The target is AllR, a helix-turn-helix transcriptional repressor from bacteria of the phylum Pseudomonadota. The site of interest brings together two separate stretches of its chain, where helices run into short loops, and the binder is a 75-residue miniprotein. Every structure and effect described here is computed, not measured.

Target sequence: MNSYSKMLGVLDLFSPECLQLTTDAIAERTGLSRATVYRYVRDLCESGLLSRGDNGYVLGARIIELDWMMRQYDPLLRAGRSLMHELSQETGLAVFASVFFESRIINTHIDDPNDTYQFAFGRGRPLPVFRGAQSKVLIAHQKGRRLRRLFDEQIATDPGNQLDWASFARASKKIRNDGYCITHDEVNPGLTGIAAPIITPDNHNLVGSISAVGASHKFELLRADTVIEKVIDTANRIAANLRRRHRPADGVEKEPEHPQHSRGLALSRSGASV

Starting binder: MKKLLINEENVLKYFAKFAKEFIAAARKGDDSPEAEEVFEKFRERFKDLLQIAKNNGVSPADFKSQLKEALKEEK

Predicted complex (target, then binder):
Amino acid sequence: MNSYSKMLGVLDLFSPECLQLTTDAIAERTGLSRATVYRYVRDLCESGLLSRGDNGYVLGARIIELDWMMRQYDPLLRAGRSLMHELSQETGLAVFASVFFESRIINTHIDDPNDTYQFAFGRGRPLPVFRGAQSKVLIAHQKGRRLRRLFDEQIATDPGNQLDWASFARASKKIRNDGYCITHDEVNPGLTGIAAPIITPDNHNLVGSISAVGASHKFELLRADTVIEKVIDTANRIAANLRRRHRPADGVEKEPEHPQHSRGLALSRSGASV
Amino acid sequence: MKKLLINEENVLKYFAKFAKEFIAAARKGDDSPEAEEVFEKFRERFKDLLQIAKNNGVSPADFKSQLKEALKEEK
Repeated sequence: MNSYSKMLGVLDLFSPECLQLTTDAIAERTGLSRATVYRYVRDLCESGLLSRGDNGYVLGARIIELDWMMRQYDPLLRAGRSLMHELSQETGLAVFASVFFESRIINTHIDDPNDTYQFAFGRGRPLPVFRGAQSKVLIAHQKGRRLRRLFDEQIATDPGNQLDWASFARASKKIRNDGYCITHDEVNPGLTGIAAPIITPDNHNLVGSISAVGASHKFELLRADTVIEKVIDTANRIAANLRRRHRPADGVEKEPEHPQHSRGLALSRSGASV
Repeated sequence: MKKLLINEENVLKYFAKFAKEFIAAARKGDDSPEAEEVFEKFRERFKDLLQIAKNNGVSPADFKSQLKEALKEEK
């Protein structure tokens, strides 16, 4: 591992349970010398990826700026925002979009009619790969070699796991055949979730998952088969929107390159910027 | 009815459970905090159901009427 990878690896130390790190804690967790840690933290601060907090270092504001730009590009969010809102309004449930990224699963969007889950489970929240309907749907649609690797590396090694590979593979196949997953009490007691995959019909590409989540007592007052149908329909309609946006019109194939305007307004004039 | 998300059978079971819990809590005292808590929980969930019905094209008045008819048949 080269020094650039080790420096970027400092960012991996942050978690929901550890939002601020001292240089001593970084050195202890990485095994790097204190001199090396000081240099890495300085460079990360100069780039805006870290910032000085009260008693150590926190993630820096450059990350917020990068996320804003990501949201402007995000095709899943653009294709699905109104459809997720419709599902949330119709069911009274919180609706999540989730993606599989580098052996991780994160929520990228939430529409929650009561704002119950926004702070705890909103955009950017990492999810366990082996618990909850939205994660199980995404994992079940991984290719067989990758599915086995994820099982061996992350699921089989978890002390809470009770599945062997054969049982896990069989459960994954059932999810693929059903086109949805429903779970009860897996992440938090008293929650039920229903999820369906977003798969583009022309190339069978897994884009993400849509889930509807709420208190189990609320789910009991709803018809589960109807909620399942609406979640699947929402996922399919999002996939259809993604296909329409990629279709070339009358031989015109160019996509917008970059927003040249933000460069002129924010980057080149002030230098000191806002 | 076939278009509703709401599981009317389970709503009726919930009403029956609410009635038993409310009676048990009320026997501890007329204005007991336990009875008020049970009633408030029921009111909150019923309000949610009314909103879901409305968002699916069933007015609150029509939804209440449908439940009243279903309760007469359940006894």

One side of the site spans target residues Q89 to G92, and the other runs from H217 to K230. The binder's N-terminal loop lies along the second stretch, where its L5 and N7 form backbone-to-backbone hydrogen bonds with target R223 and L221. Binder V11 and Y14 in the first helix and L49 in the second gather around the L221 side chain. The second helix also reaches target H217 through R45, and the Q89 to G92 stretch through I52, N55 and N56.

Each variant is made from the template, meaning the best design so far, and compared with it. Swaps always refer to binder residues.

With L4P, computed binding goes up. The original leucine, in the N-terminal loop, only grazes target R223 and T226. Proline rests against R223, and its backbone forms a hydrogen bond with T226. Since proline restricts backbone motion, it may hold the loop in a shape that suits this surface. The variant becomes the template.

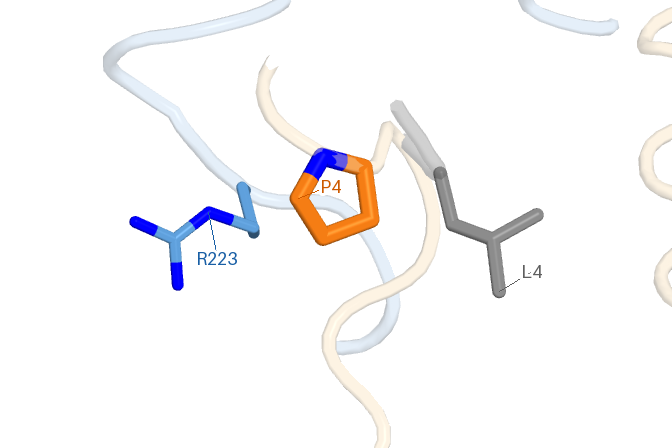
L4P beside target R223, with the old side chain in gray, the new one in orange and the target in blue. Each close-up shows one of several predicted models, with close polar atoms joined by dashes; some don't hold up in repeat predictions, and the text doesn't count them.

L5F + Y14F is expected to reduce affinity sharply. Binder L5 lies against target L222 and T226. Phenylalanine keeps the backbone bond to R223 and spreads across E90, T91, T226, V227 and K230, but leaves L222. At position 14, losing the hydroxyl comes with a weaker contact to target L221. The ring at position 5 may be too bulky despite touching more residues, though either swap could be responsible. Both are dropped.

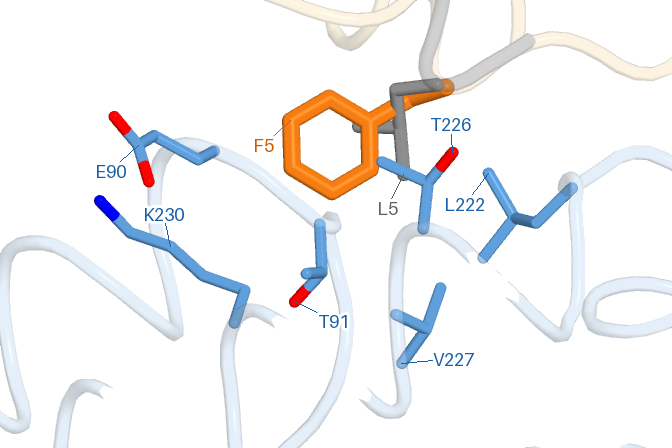
L5F with target E90, T91, L222, T226, V227 and K230.

Predicted affinity is much lower for K3Y. In the template, this loop lysine forms salt bridges with target D225 and E229. Tyrosine has no positive charge to offer these acidic residues, and the variant cannot be placed on the target with confidence. The charge pairing probably helps anchor the loop, so K3 stays.

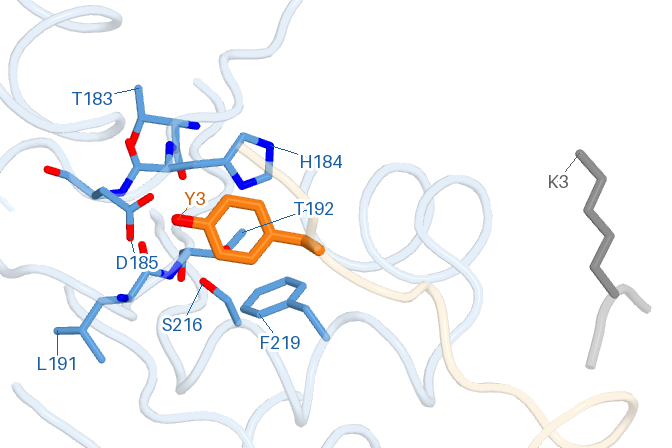
K3Y, with the variant laid onto the earlier design's pose, shown with target T183, H184, D185, L191, T192, S216 and F219.

The pair V11A + R45Q is expected to hurt. Alanine hardly reaches target L221, which valine covered, and glutamine gives up the arginine's hydrogen bond and close contact with target H217. Binder F15 picks up a contact with L221, but L49 loses its own. Both swaps shorten a side chain that touches the target, and the cost cannot be divided between them. Neither is kept.

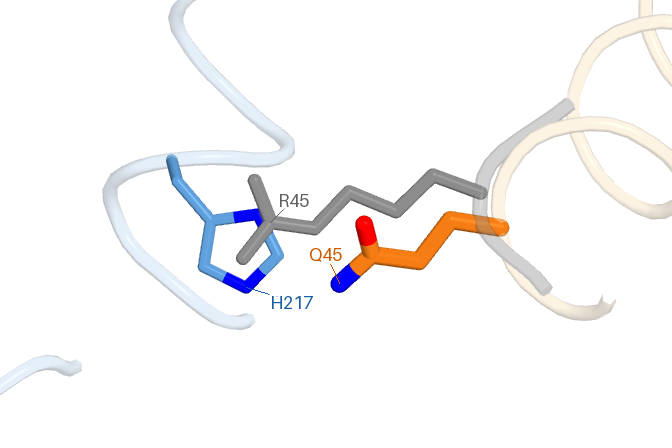
R45Q next to target H217.

Computed binding falls steeply with K3A + L5K. Alanine removes the charge that paired with target D225 and E229, while lysine puts a charge where leucine met L222 and T226, close to the target's own K230. Either could plausibly unseat the loop. With no reliable placement for this variant, its contacts cannot be read, and the template stands.

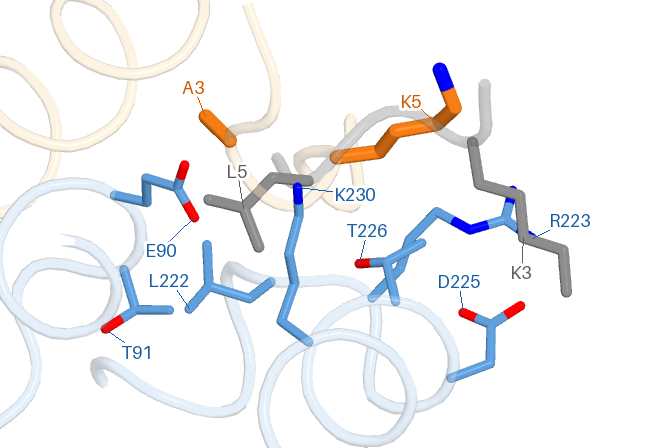
L5K and K3A with target E90, T91, L222, R223, D225, T226 and K230.

R45L + L49F, both in the second helix, lowers predicted affinity. Leucine at position 45 touches target H217 and L221 but cannot make the arginine's hydrogen bond. Phenylalanine at position 49, although larger than leucine, only skims L221. More hydrophobic bulk does not seem to give a better fit here, and the pair is set aside.

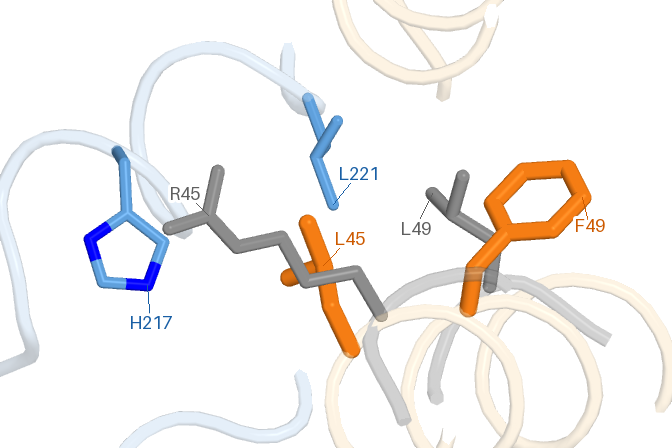
R45L and L49F around target H217 and L221.

For L5Q + D48Y, predicted affinity is far lower. Glutamine keeps the R223 backbone bond and the L222 contact, hydrogen-bonds to the backbone of target E90, and trades T226 for T91. Binder D48 had little contact with target K218, whereas tyrosine lies against G92, K218, L221 and L222 and bonds to the T91 backbone. Binder I52, meanwhile, loses G92.

The many new contacts do not explain the drop. Burying a polar group at position 5 may be costly, or the tyrosine may crowd the second helix. Both swaps are discarded.

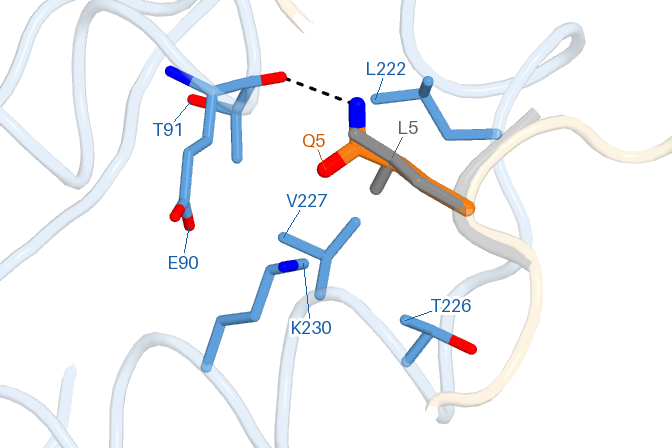
L5Q with target E90, T91, L222, T226, V227 and K230.

I52L is expected to reduce affinity. Isoleucine, in the second helix, sits against target T91 and G92, and leucine retains only T91. The two side chains have the same atoms and differ in where they branch, which suggests that shape matters here beyond hydrophobicity. The template keeps I52.

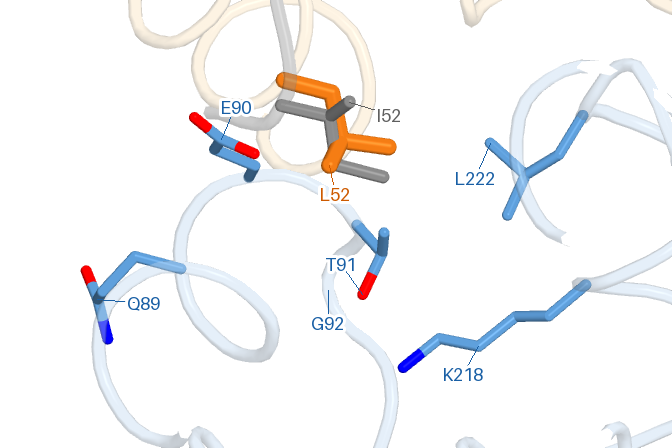
I52L with target Q89, E90, T91, G92, K218 and L222.

With K3Y + N7E, computed binding goes down a long way. Glutamate preserves the asparagine's backbone bond to target L221 and its contacts with L222 and R223, and adds a salt bridge to R223. Tyrosine again forfeits the salt bridges to D225 and E229, merely brushing R223. K3Y was very costly alone, so it may account for the loss, and the new salt bridge does not rescue it. The pair is not retained.

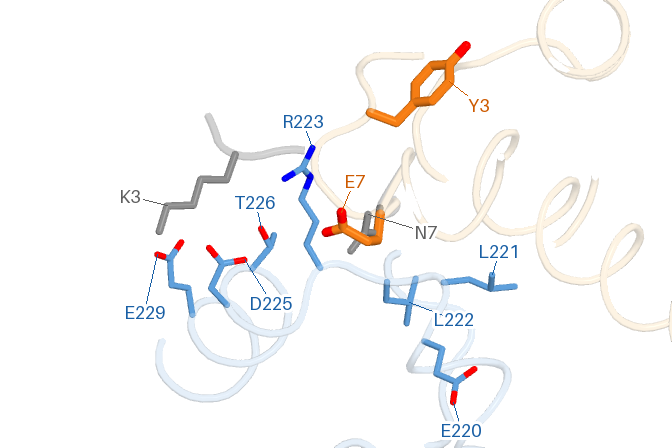
N7E and K3Y with target E220, L221, L222, R223, D225, T226 and E229.

L5I + Y14L is expected to enhance affinity. Isoleucine keeps the backbone bond to target R223 and the T226 contact, and in place of L222 it meets T91, V227 and K230, linking the two sides of the site. Leucine at position 14 touches target L221, as tyrosine did.

Phenylalanine reached much the same surface from position 5, so the advantage may lie in a compact, branched aliphatic shape. That remains an inference, because neither swap is tested alone. Both join L4P in the template.

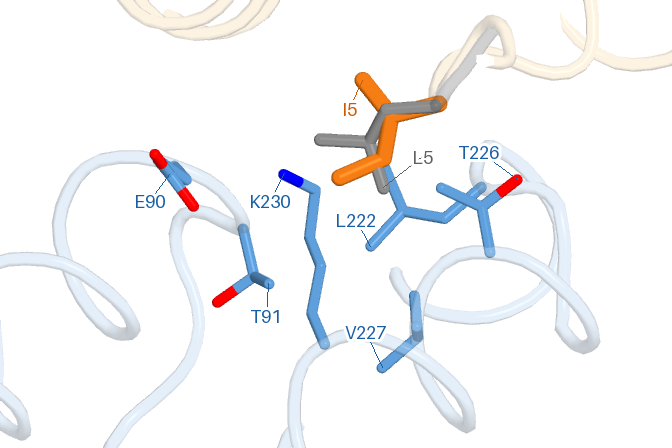
L5I with target E90, T91, L222, T226, V227 and K230.

N56A is expected to hurt badly. The asparagine, in the second helix, hydrogen-bonds to the backbone of target E90, while alanine makes no lasting contact. The effect spreads: binder V11 and L14 lose target L221 and I52 loses T91, although I5 gains L222 and R45 bonds to the H217 backbone. This one hydrogen bond may help position the whole binder. N56 stays.

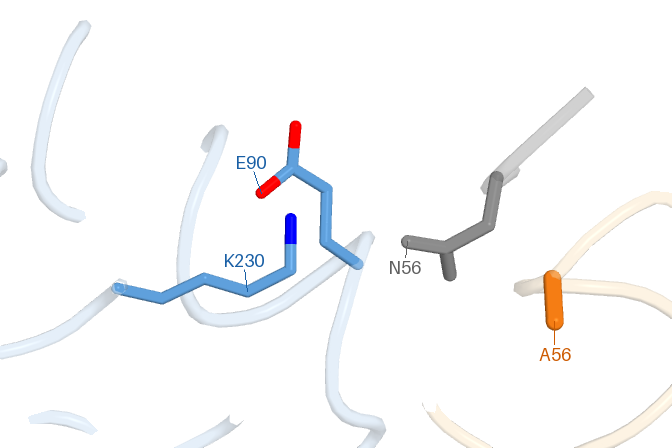
N56A near target E90 and K230.

Predicted affinity is about the same with N7D + E8Y. Aspartate maintains the backbone bond to target L221 and the L222 contact, and also touches R223. Position 8, in the first helix, has no consistent contact with either side chain. Elsewhere, binder D48 gains a salt bridge to target K218, while K3 loosens against E229 and V11 loses L221. These shifts may offset each other, and the template is unchanged.

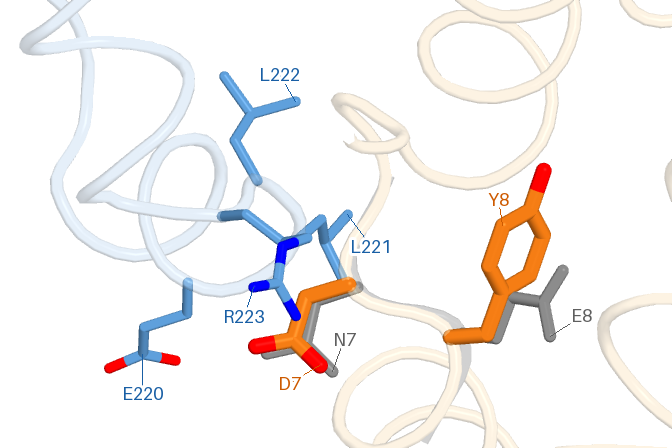
N7D and E8Y with target E220, L221, L222 and R223.

N55G + E73R raises computed binding. Glycine gives up the asparagine's contact with target Q89, including a hydrogen bond to its backbone, and is left just grazing Q89 and E90. Position 73, in the third helix, makes no stable contact before or after. Binder D48 now lies against target K218 and Q51 hydrogen-bonds to it, while P4 loses R223, L14 loses L221 and I52 loses T91.

The swapped residues' own contacts do not explain the gain. Removing the side chain at position 55 may let the second helix settle toward K218, but E73R could also contribute. Both are carried forward.

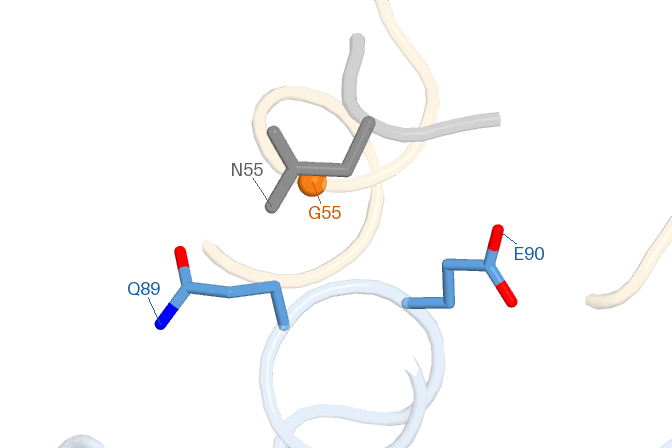
N55G beside target Q89 and E90.

On this new template, N7D alone leaves predicted affinity essentially unchanged. Aspartate and asparagine make the same backbone bond to target L221 and the same contacts with L222 and R223. The added negative charge forms no salt bridge with R223, suggesting that this position works mainly through its backbone. N7 is retained.

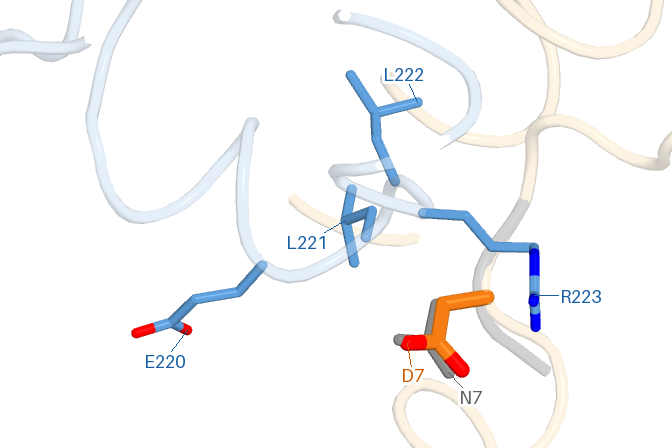
N7D with target E220, L221, L222 and R223.

M1S + N7D is likewise expected to make little difference. Neither methionine nor serine at the N-terminus engages the target steadily, and aspartate again reproduces the asparagine's contacts. Binder Q51 loses its hydrogen bond to target K218 without an evident cost. The template stays as it is.

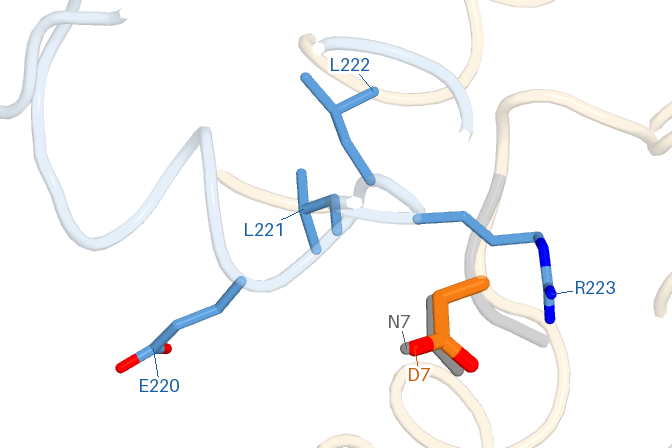
N7D, from the M1S + N7D variant, with target E220, L221, L222 and R223.

The best design overall carries L4P + L5I + Y14L + N55G + E73R. Its predicted affinity is far higher than that of the starting binder, and its interface is modelled with confidence.

Final binder: MKKPIINEENVLKLFAKFAKEFIAAARKGDDSPEAEEVFEKFRERFKDLLQIAKGNGVSPADFKSQLKEALKREK

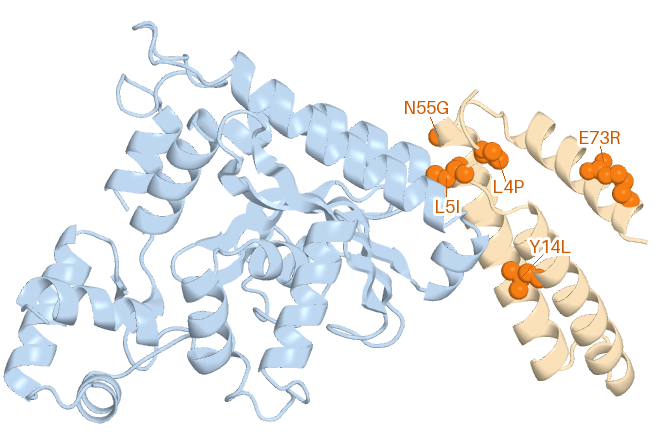
The final complex, with the target in pale blue, the binder in pale orange and the side chains that differ from the start as orange spheres.

Against this site, the predictions favor an N-terminal loop that pairs its backbone with target L221 and R223. Binder position 3 should be a lysine facing the acidic D225 and E229, with the E229 salt bridge persisting in the final design. Proline suits position 4. Position 5 appears best filled by a compact hydrophobic residue such as isoleucine, nestled among target T91, L222, T226, V227 and K230. Position 7 accepts asparagine or aspartate.

In the helices, the predictions favor N56 for its hydrogen bond to the target's E90 backbone, and isoleucine over leucine at position 52, which ends up against target L222. Evidence from paired swaps supports aliphatic V11 and L49 around target L221, R45 beside H217, and leucine at 14 and glycine at 55. Binder N10 bonds to the target's E220 backbone, D48 forms a salt bridge with K218, and Q51 bonds to K218 and N114, though none of these is tested in isolation.

The clearest things to avoid are losing the charge at position 3 and the hydrogen bond at 56. Aromatic, polar or charged replacements at 5, and aromatic rings at 48 or 49, also appear only in variants with lower predicted affinity, although always alongside another swap. Extra contacts alone are a poor guide here, and the predictions favor side chains whose shape and charge match the surface they face.